# Sequence changes in a minibinder against a DUF3348 domain-containing protein

The target was a DUF3348 domain-containing protein.

Target sequence: MAKSAPRAPLSGPAFIRLLARLSDVRVAQSNHALADRLSQWIDWTHAVAVSKALDGKLPDIDDLPEPRPLDADACARVRAGLATSSVADLDALVARLRSQAGDVTDTGAALPVPDYAPFRQHYLAMQRAMRTATGDLRGRLRDLLALVSSDMARLAEVDAVMELTLSPREQSLLNTVPGLLGTHFDRLREAAYAHGAPTDQEIAPRAVSDGWLDVFRKDMQSVLLAELDVRFHPIEGLLAALRTR

Starting binder sequence: MDDIDEEEVLKYLKEKIKKFSPSEKKILLKMLKDMVDDYEQLFKLVVNEFYKNGKSPGFIGSFFYDGDIDIDYFKYFIGFFLVFLKDIIKFLEE

Predicted starting complex, target first:
Amino acid sequence: MAKSAPRAPLSGPAFIRLLARLSDVRVAQSNHALADRLSQWIDWTHAVAVSKALDGKLPDIDDLPEPRPLDADACARVRAGLATSSVADLDALVARLRSQAGDVTDTGAALPVPDYAPFRQHYLAMQRAMRTATGDLRGRLRDLLALVSSDMARLAEVDAVMELTLSPREQSLLNTVPGLLGTHFDRLREAAYAHGAPTDQEIAPRAVSDGWLDVFRKDMQSVLLAELDVRFHPIEGLLAALRTR
Amino acid sequence: MDDIDEEEVLKYLKEKIKKFSPSEKKILLKMLKDMVDDYEQLFKLVVNEFYKNGKSPGFIGSFFYDGDIDIDYFKYFIGFFLVFLKDIIKFLEE
């Protein structure tokens, strides 16, 4: 039985609360003691393959190139494009699943129960696209910062080391999100195809209702857009640094 | 065996950060706090879901993408990420 469908306010730092509601789990308070225990077991070797510390050389500001293609508006266009394609592809997927269900009912043959796998594949594809796009923007913003001043070059250098060091762990953690969505999908589907109506006369009326799929689509869209917001935090930070001169 | 000491990377980063202006520190601090707030809670959610539902094959596969995951390695691998970020945050707030 589906307990509740989360509302989808995509605002801000709601990513974890959204995921927790979809998983029917309360978000625990932060525990610093856990972090201390985990530090004793960390293997650092793959995180420090190369130190790419740049000298903080500051180009003469009169000689700086005028890169027009990367500013706050360009970053916002990339972000909006990712948001638009993630939504459009998800809507197309749902429409395709509905069309397949309609095609099968006349034959009375095997009516395919919607499966999570195509949604998982879409989520993973969007994660790859988001990672590629934000990695490119982040690198290009660091290049611009390095041309502004020695102070901004130091910030860019620190950001580059952090990205290199921490990205594998970030990706491993974010790869759990499609799994959480899969659990939510299964709960919604189970509730919609409930076997708890044994009285029946039931021939298969439950195959006709797919409102639960609209609920899932909206929930998945909300999670995708919230993850996009999380992945853009470094971009927002580097843009803020460019605004402060 | 050549193990890279995490202290050397932290030491390198802290030496660079010492020269930051207050505005640079503020920018980096906001970036790090946003990252830790989201990722620490996701980490706790994942660990809680793993233990709450046990090791049933259906839950594990659905939760950790097409395969069994060593939950102790996951906790170890992600724990470094969180401790590393929090140590830099602590340094910035000093």

All structures and effects on binding reported here came from computation, not experiment.

## p.Glu6Met/p.Glu24Thr/p.Phe63Val

Of the starting design and the p.Glu6Met/p.Glu24Thr/p.Phe63Val variant, the better predicted binder was the variant. Binder Glu24 had formed a salt bridge with target Arg154 but lay near the like-charged Asp151. Thr24 instead hydrogen-bonded to that aspartate, as did binder Ser21, suggesting relief of repulsion. Binder Met6 gained packing against target Ile16 and Thr165, while Val63 added target Thr176. No single change could be credited, and all three were carried forward in the new incumbent.

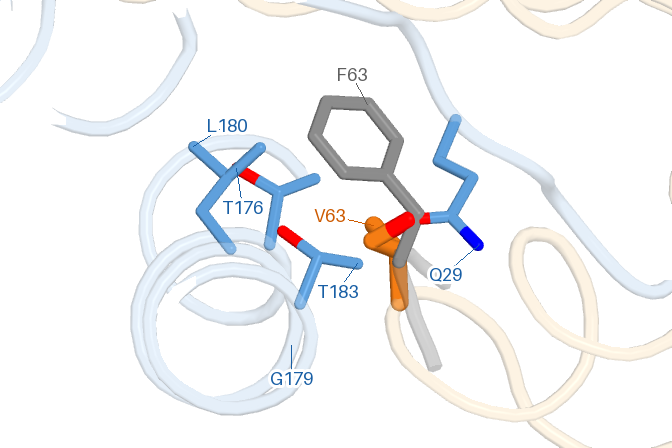
Binder change p.Phe63Val near target Thr176, Gly179 and Leu180, with the old side chain gray, the new one orange and target residues blue. Dashes in these pictures mark polar contacts in a single prediction; the text goes by what most predictions agree on, which may be fewer bonds.

## p.Ile27Met/p.Asn48Ser/p.Phe80Arg

Variant p.Ile27Met/p.Asn48Ser/p.Phe80Arg was predicted to preserve affinity. In binder helix 2, Met27 retained isoleucine's contact with target Ala241 and also reached Thr244. Binder Ser48 only grazed target Val25, and position 80 had no lasting partner before or after. The incumbent was retained.

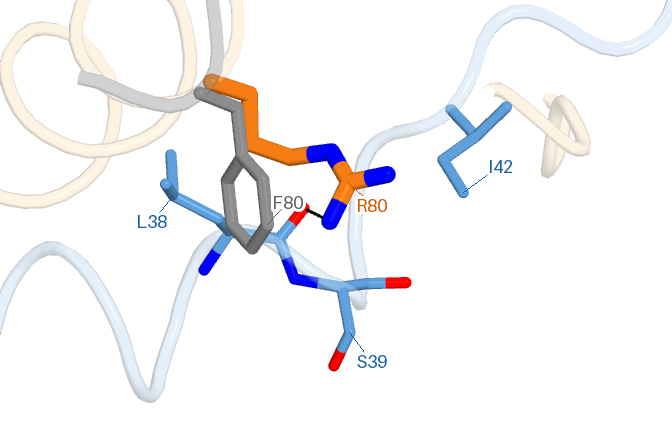
Binder change p.Phe80Arg with target Leu38, Ser39 and Ile42.

## p.Phe20Leu/p.Tyr51Gln/p.Phe64Ala/p.Tyr76Ala

The computed classification of p.Phe20Leu/p.Tyr51Gln/p.Phe64Ala/p.Tyr76Ala was affinity-neutral. Binder loop residue Leu20 kept target Arg154 and Leu155 but lost Val158, which binder Ile17 now contacted. Truncating binder Tyr76 removed packing against target Phe15, while positions 51 and 64 remained unengaged. These aromatic rings seemed dispensable together, but the incumbent stood.

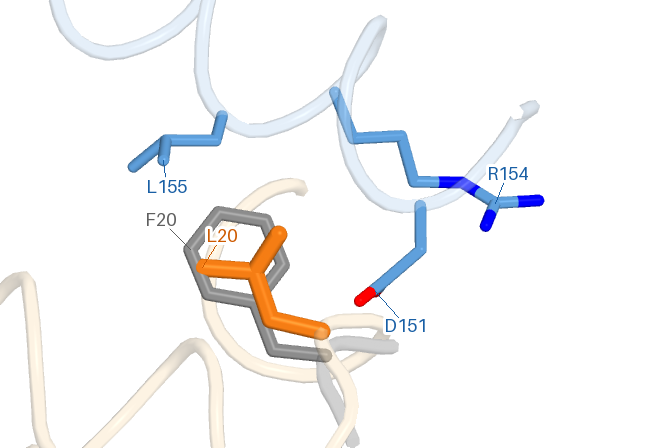
Binder change p.Phe20Leu with target Asp151, Arg154 and Leu155.

## p.Lys16Arg/p.Lys19Arg/p.Phe50Tyr/p.Asp68Tyr

The sequence containing p.Lys16Arg/p.Lys19Arg/p.Phe50Tyr/p.Asp68Tyr was predicted to bind with essentially unchanged tightness and was not adopted. In binder helix 1, Arg16 conserved the positive charge and the salt bridge to target Glu157. Binder Arg19 still lay against target Arg154, but lost lysine's backbone hydrogen bond and brought like charges together. Neither new tyrosine engaged the target.

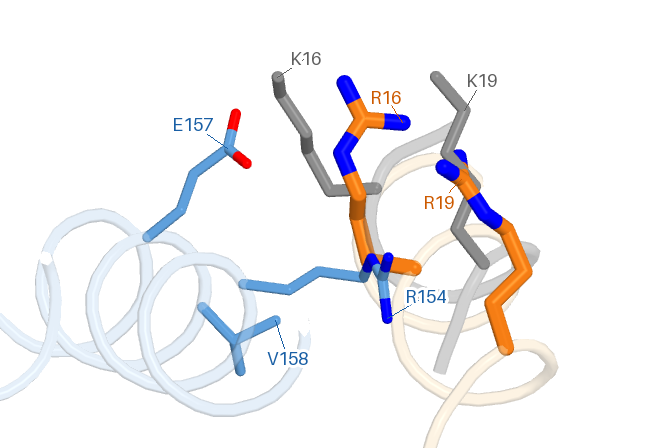
Binder changes p.Lys16Arg/p.Lys19Arg with target Arg154, Glu157 and Val158.

## p.Ser21Pro/p.Met31Tyr/p.Glu49Gly

With p.Ser21Pro/p.Met31Tyr/p.Glu49Gly, the modelled binder appeared to bind far less tightly and was discarded. Binder Pro21, lacking both a hydroxyl and an amide hydrogen, lost serine's hydrogen bonds to target Asp151. Binder Tyr31 gained hydrogen bonds to target Arg138 and Asp159, but in a different pose, and Gly49 lost a marginal contact with target Leu180. Lost loop bonding, tyrosine's bulk or glycine's weakening of helix 2 could each have contributed.

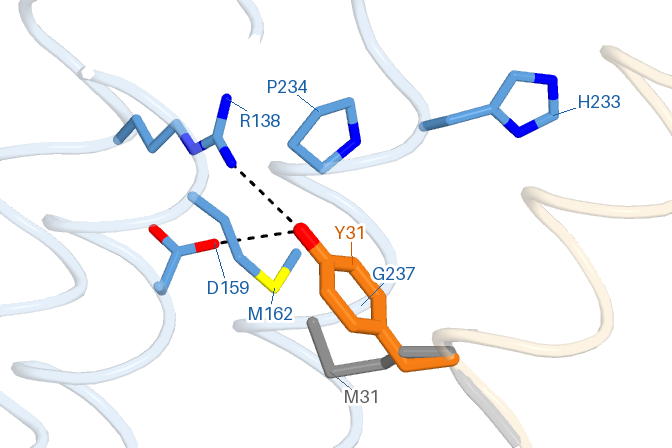
Binder change p.Met31Tyr with target Arg138, Asp159, Met162, Pro234 and Gly237.

## p.Glu49Lys/p.Phe50Gln/p.Ile60Leu/p.Phe84Leu

Between the incumbent and p.Glu49Lys/p.Phe50Gln/p.Ile60Leu/p.Phe84Leu, the better predicted binder was the incumbent by a wide margin. In binder helix 4, the smaller Leu84 only brushed target Leu166, against which phenylalanine had packed. Binder Lys49 lost a faint contact with target Leu180, and positions 50 and 60 had no stable partners in either design. These modest losses did not readily explain the large decline or the altered pose.

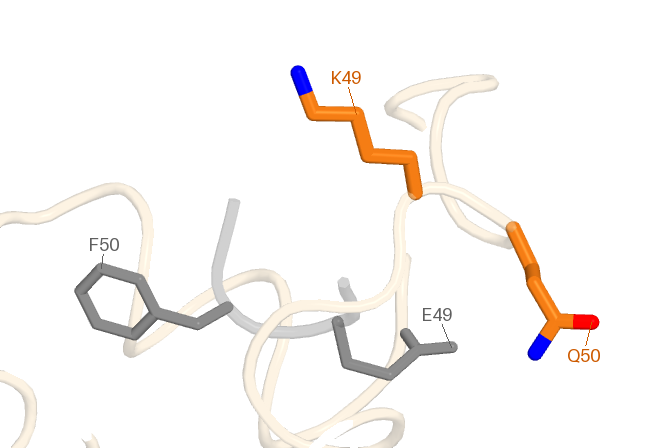
Binder changes p.Glu49Lys/p.Phe50Gln, with no target residue near enough to be drawn.

## p.Phe43Tyr/p.Leu45Arg/p.Phe50Leu/p.Ile69Phe

Variant p.Phe43Tyr/p.Leu45Arg/p.Phe50Leu/p.Ile69Phe was predicted to lower affinity and was set aside. Binder Leu45 had rested against target Leu38 and Leu180, a hydrophobic setting probably unsuited to a charge. The binder docked differently, with Arg45 against target Ala226 and Leu50 against target Leu181 and His184. Binder Tyr43 and Phe69 made no persistent contact.

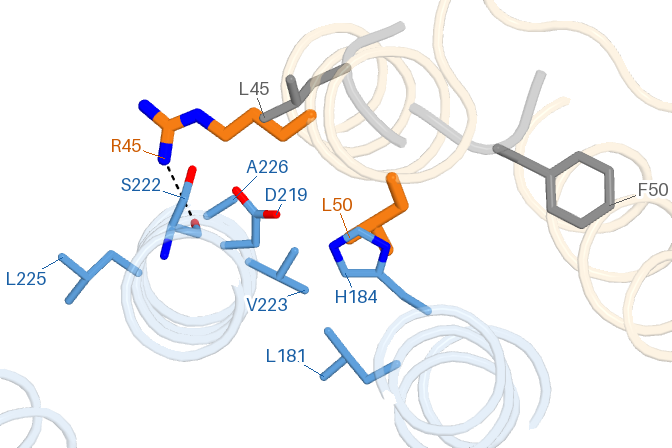
Binder changes p.Leu45Arg/p.Phe50Leu with target Leu181, His184 and Ala226.

## p.Gln41Gly/p.Val46Ile/p.Glu49Ala/p.Phe50Tyr

The prediction classed p.Gln41Gly/p.Val46Ile/p.Glu49Ala/p.Phe50Tyr as affinity-neutral. Along binder helix 2, the larger Ile46 kept target Thr176 and added Leu180, while Ala49 met target Val25. Binder Gly41 made only glancing contacts and Tyr50 no stable ones. The extra nonpolar packing brought no net gain, and the incumbent remained.

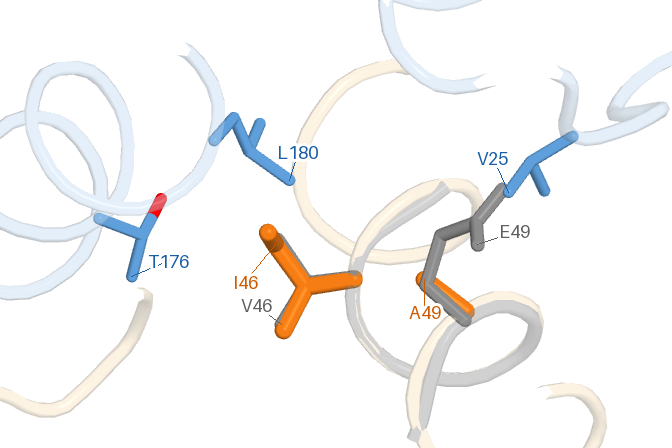
Binder changes p.Val46Ile/p.Glu49Ala with target Val25, Thr176 and Leu180.

## p.Leu13Val/p.Phe20Gln/p.Asp66Tyr

The sequence containing p.Leu13Val/p.Phe20Gln/p.Asp66Tyr was predicted to bind far more loosely and was dropped. It could not be placed reliably on the target, so its contacts were unknown. In the incumbent, binder Leu13 and Phe20 together covered target Leu155, Val158, Val161 and Met162, whereas binder Asp66 was unengaged. Shortening one hydrophobic side chain and making the other polar plausibly undermined that coverage.

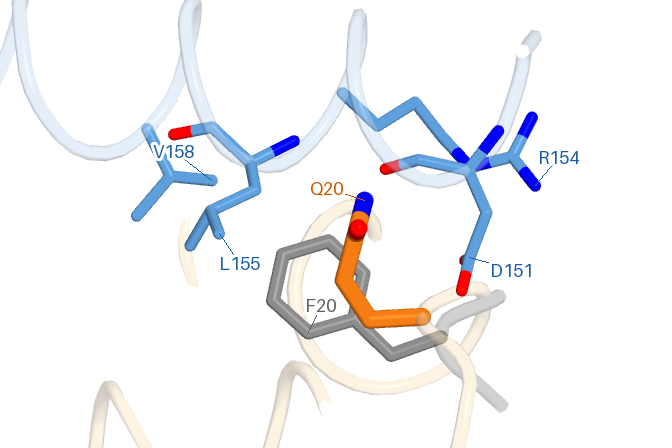
Binder change p.Phe20Gln superimposed on the incumbent's pose, with target Arg154, Leu155 and Val158.

## p.Phe20Met/p.Leu32Phe/p.Tyr39Trp

With p.Phe20Met/p.Leu32Phe/p.Tyr39Trp, the modelled binder appeared to bind about as tightly as the incumbent, which was kept. Binder Met20 preserved phenylalanine's partners, and Phe32 stayed against target Met162. Binder Trp39 retained target Glu170 and Leu173 but exchanged Leu174 and Val230 for Arg169. Conserved hydrophobic character probably explained the tolerance.

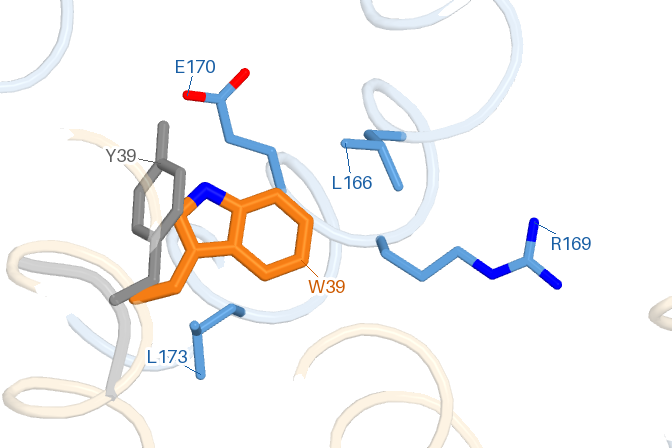
Binder change p.Tyr39Trp with target Arg169, Glu170 and Leu173.

## p.Glu7Trp/p.Val46Ser/p.Glu49Thr

Of the incumbent and p.Glu7Trp/p.Val46Ser/p.Glu49Thr, neither was the better predicted binder, so the incumbent stayed. Binder Ser46 kept valine's contact with target Thr176 and added a hydrogen bond, Thr49 settled against target Leu180, and binder Trp7 found no partner. The new hydrogen bond may merely have repaid the cost of removing a hydroxyl from water.

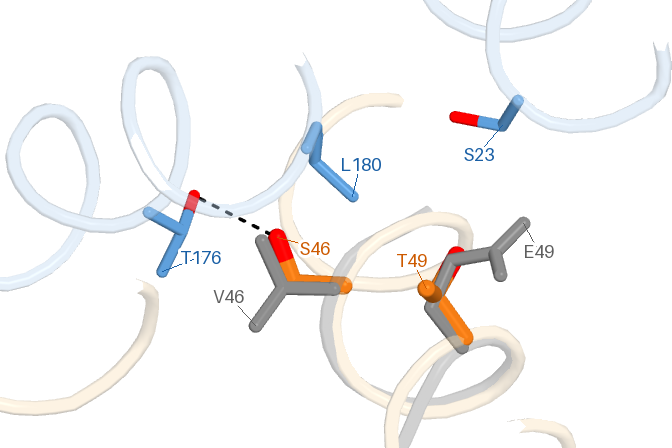
Binder changes p.Val46Ser/p.Glu49Thr with target Ser23, Thr176 and Leu180.

## p.Asp38Leu/p.Glu49Tyr/p.Ile60His/p.Phe64Leu

The binder with p.Asp38Leu/p.Glu49Tyr/p.Ile60His/p.Phe64Leu was a predicted hit comparable to the incumbent and did not replace it. Binder Tyr49 reached target Ser23, Val25 and Leu180 and hydrogen-bonded to Thr183. Binder His60 met target Arg120, while Leu64 of the binder stayed unengaged. Binder Leu38 gained nonpolar contacts but forfeited aspartate's hydrogen bond to target His233, so gains and losses may have cancelled.

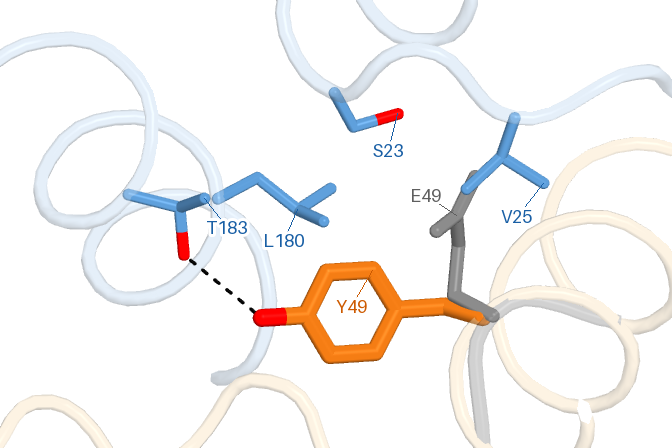
Binder change p.Glu49Tyr with target Ser23, Val25, Leu180 and Thr183.

## p.Leu13Met/p.Phe50Arg/p.Val63Ala

Variant p.Leu13Met/p.Phe50Arg/p.Val63Ala was predicted to lower affinity sharply and was rejected. In a different pose, binder Met13 lost target Val158, and Ala63 exchanged target Thr176, Gly179 and Leu180 for Thr183. Either loss of packing could have mattered. Binder Arg50, like the phenylalanine before it, had no lasting partner, so any effect there was probably indirect.

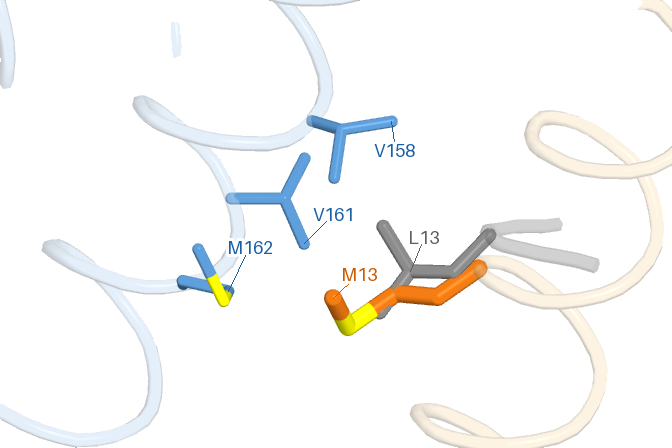
Binder change p.Leu13Met with target Val158, Val161 and Met162.

## p.Ile4Glu/p.Phe20Leu/p.Gly54Gln/p.Phe77Glu

The computed classification of p.Ile4Glu/p.Phe20Leu/p.Gly54Gln/p.Phe77Glu was affinity-enhancing, and it became the incumbent. Binder Leu20 again ceded target Val158 to binder Ile17. In helix 4, Glu77 only skimmed target Arg169, where phenylalanine had packed, and binder Phe74 gained target Leu173. Binder Glu4 and Gln54 had no stable partners. Charge attraction to target Arg169 may have helped, but the contacts did not clearly explain the gain, and Leu20 had already appeared in a neutral variant.

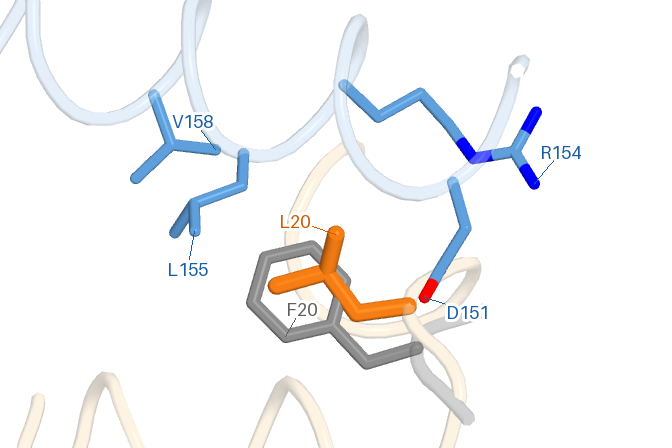
Binder change p.Phe20Leu with target Arg154, Leu155 and Val158.

## p.Val9Ala/p.Leu28Val/p.Leu42Phe/p.Ser62Gln

The sequence containing p.Val9Ala/p.Leu28Val/p.Leu42Phe/p.Ser62Gln was predicted to bind more loosely than the new incumbent and was not kept. The shortened binder residues withdrew, Ala9 from target Thr165 and Val28 from target Leu155 and Val158, while binder Phe42 lost target Val177. Binder Gln62 gained hydrogen bonds to target Thr183 and Asp186, which apparently did not compensate for the thinner packing.

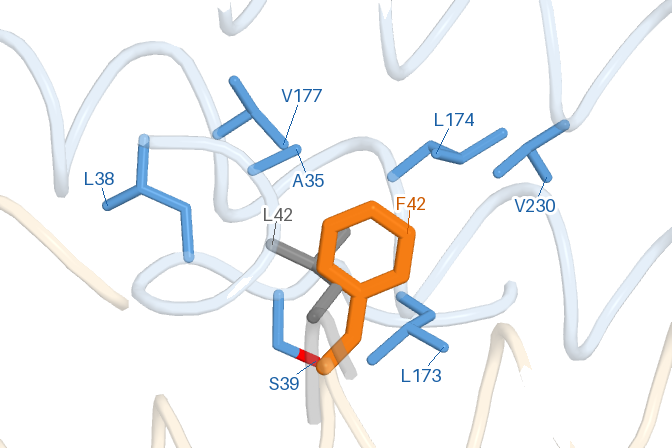
Binder change p.Leu42Phe with target Leu173, Leu174 and Val177.

## p.Lys44Gln/p.Asn48His/p.Asp72Lys/p.Leu85Val

With p.Lys44Gln/p.Asn48His/p.Asp72Lys/p.Leu85Val, the modelled binder appeared to bind about as tightly, leaving the incumbent in place. Binder positions 44, 48 and 72 lacked lasting contacts before and after, which probably made them permissive. In helix 4, Val85 preserved leucine's hydrophobic contact with target Leu166.

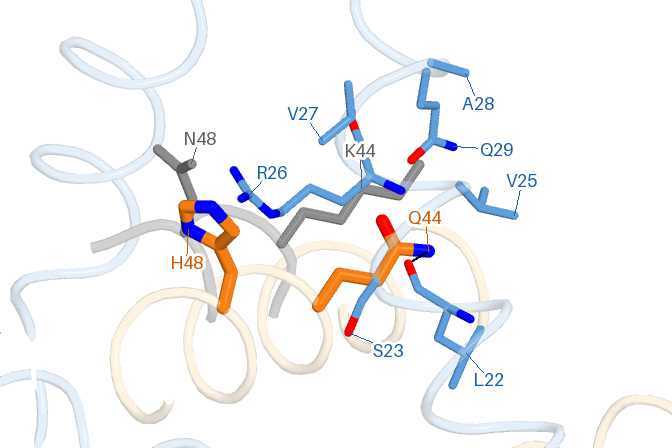
Binder changes p.Lys44Gln/p.Asn48His with target Val25, Arg26 and Val27.

## The resulting design and the target's preferences

The best design overall combined p.Glu6Met/p.Glu24Thr/p.Phe63Val with p.Ile4Glu/p.Phe20Leu/p.Gly54Gln/p.Phe77Glu. It was predicted to bind better than the starting design, through a confidently modelled interface.

Final binder sequence: MDDEDMEEVLKYLKEKIKKLSPSTKKILLKMLKDMVDDYEQLFKLVVNEFYKNQKSPGFIGSVFYDGDIDIDYFKYEIGFFLVFLKDIIKFLEE

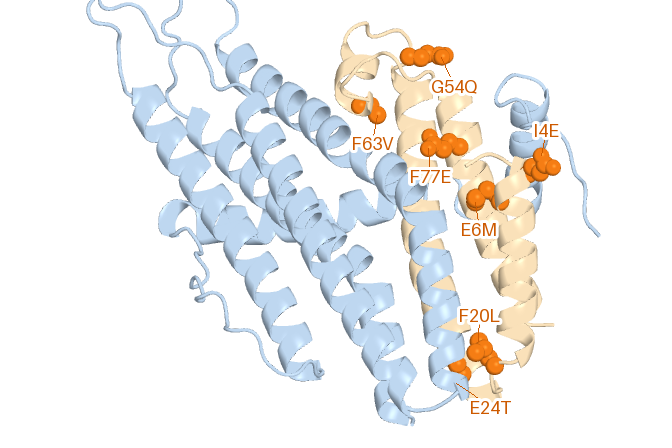
The final complex, with the target pale blue, the binder pale orange and side chains differing from the start as orange spheres.

Because changes always came in groups, preferences at single positions remained inferences. The predictions favored hydrophobic coverage of target Leu155, Val158, Val161 and Met162 by binder Leu13, Ile17, Leu28 and Leu32, with leucine, phenylalanine or methionine at position 20. Beside this patch, they favored neutral hydrogen-bond donors, binder Ser21 and Thr24, facing target Asp151, and a positive residue at binder position 16 facing target Glu157. The interface continued through an aromatic residue at binder position 39 and Leu42 against target Leu173, and through binder Phe81, Phe84 and Leu85 against target Leu166.

The predictions disfavored variants that replaced binder Leu13, shortened Leu28 or Phe84, or introduced glutamine at 20, proline at 21 or arginine at 45. Every variant without an aromatic ring at binder position 50 also fared worse, although Phe50 itself made no lasting target contact. Additional hydrogen bonds did not rescue variants that gave up established contacts.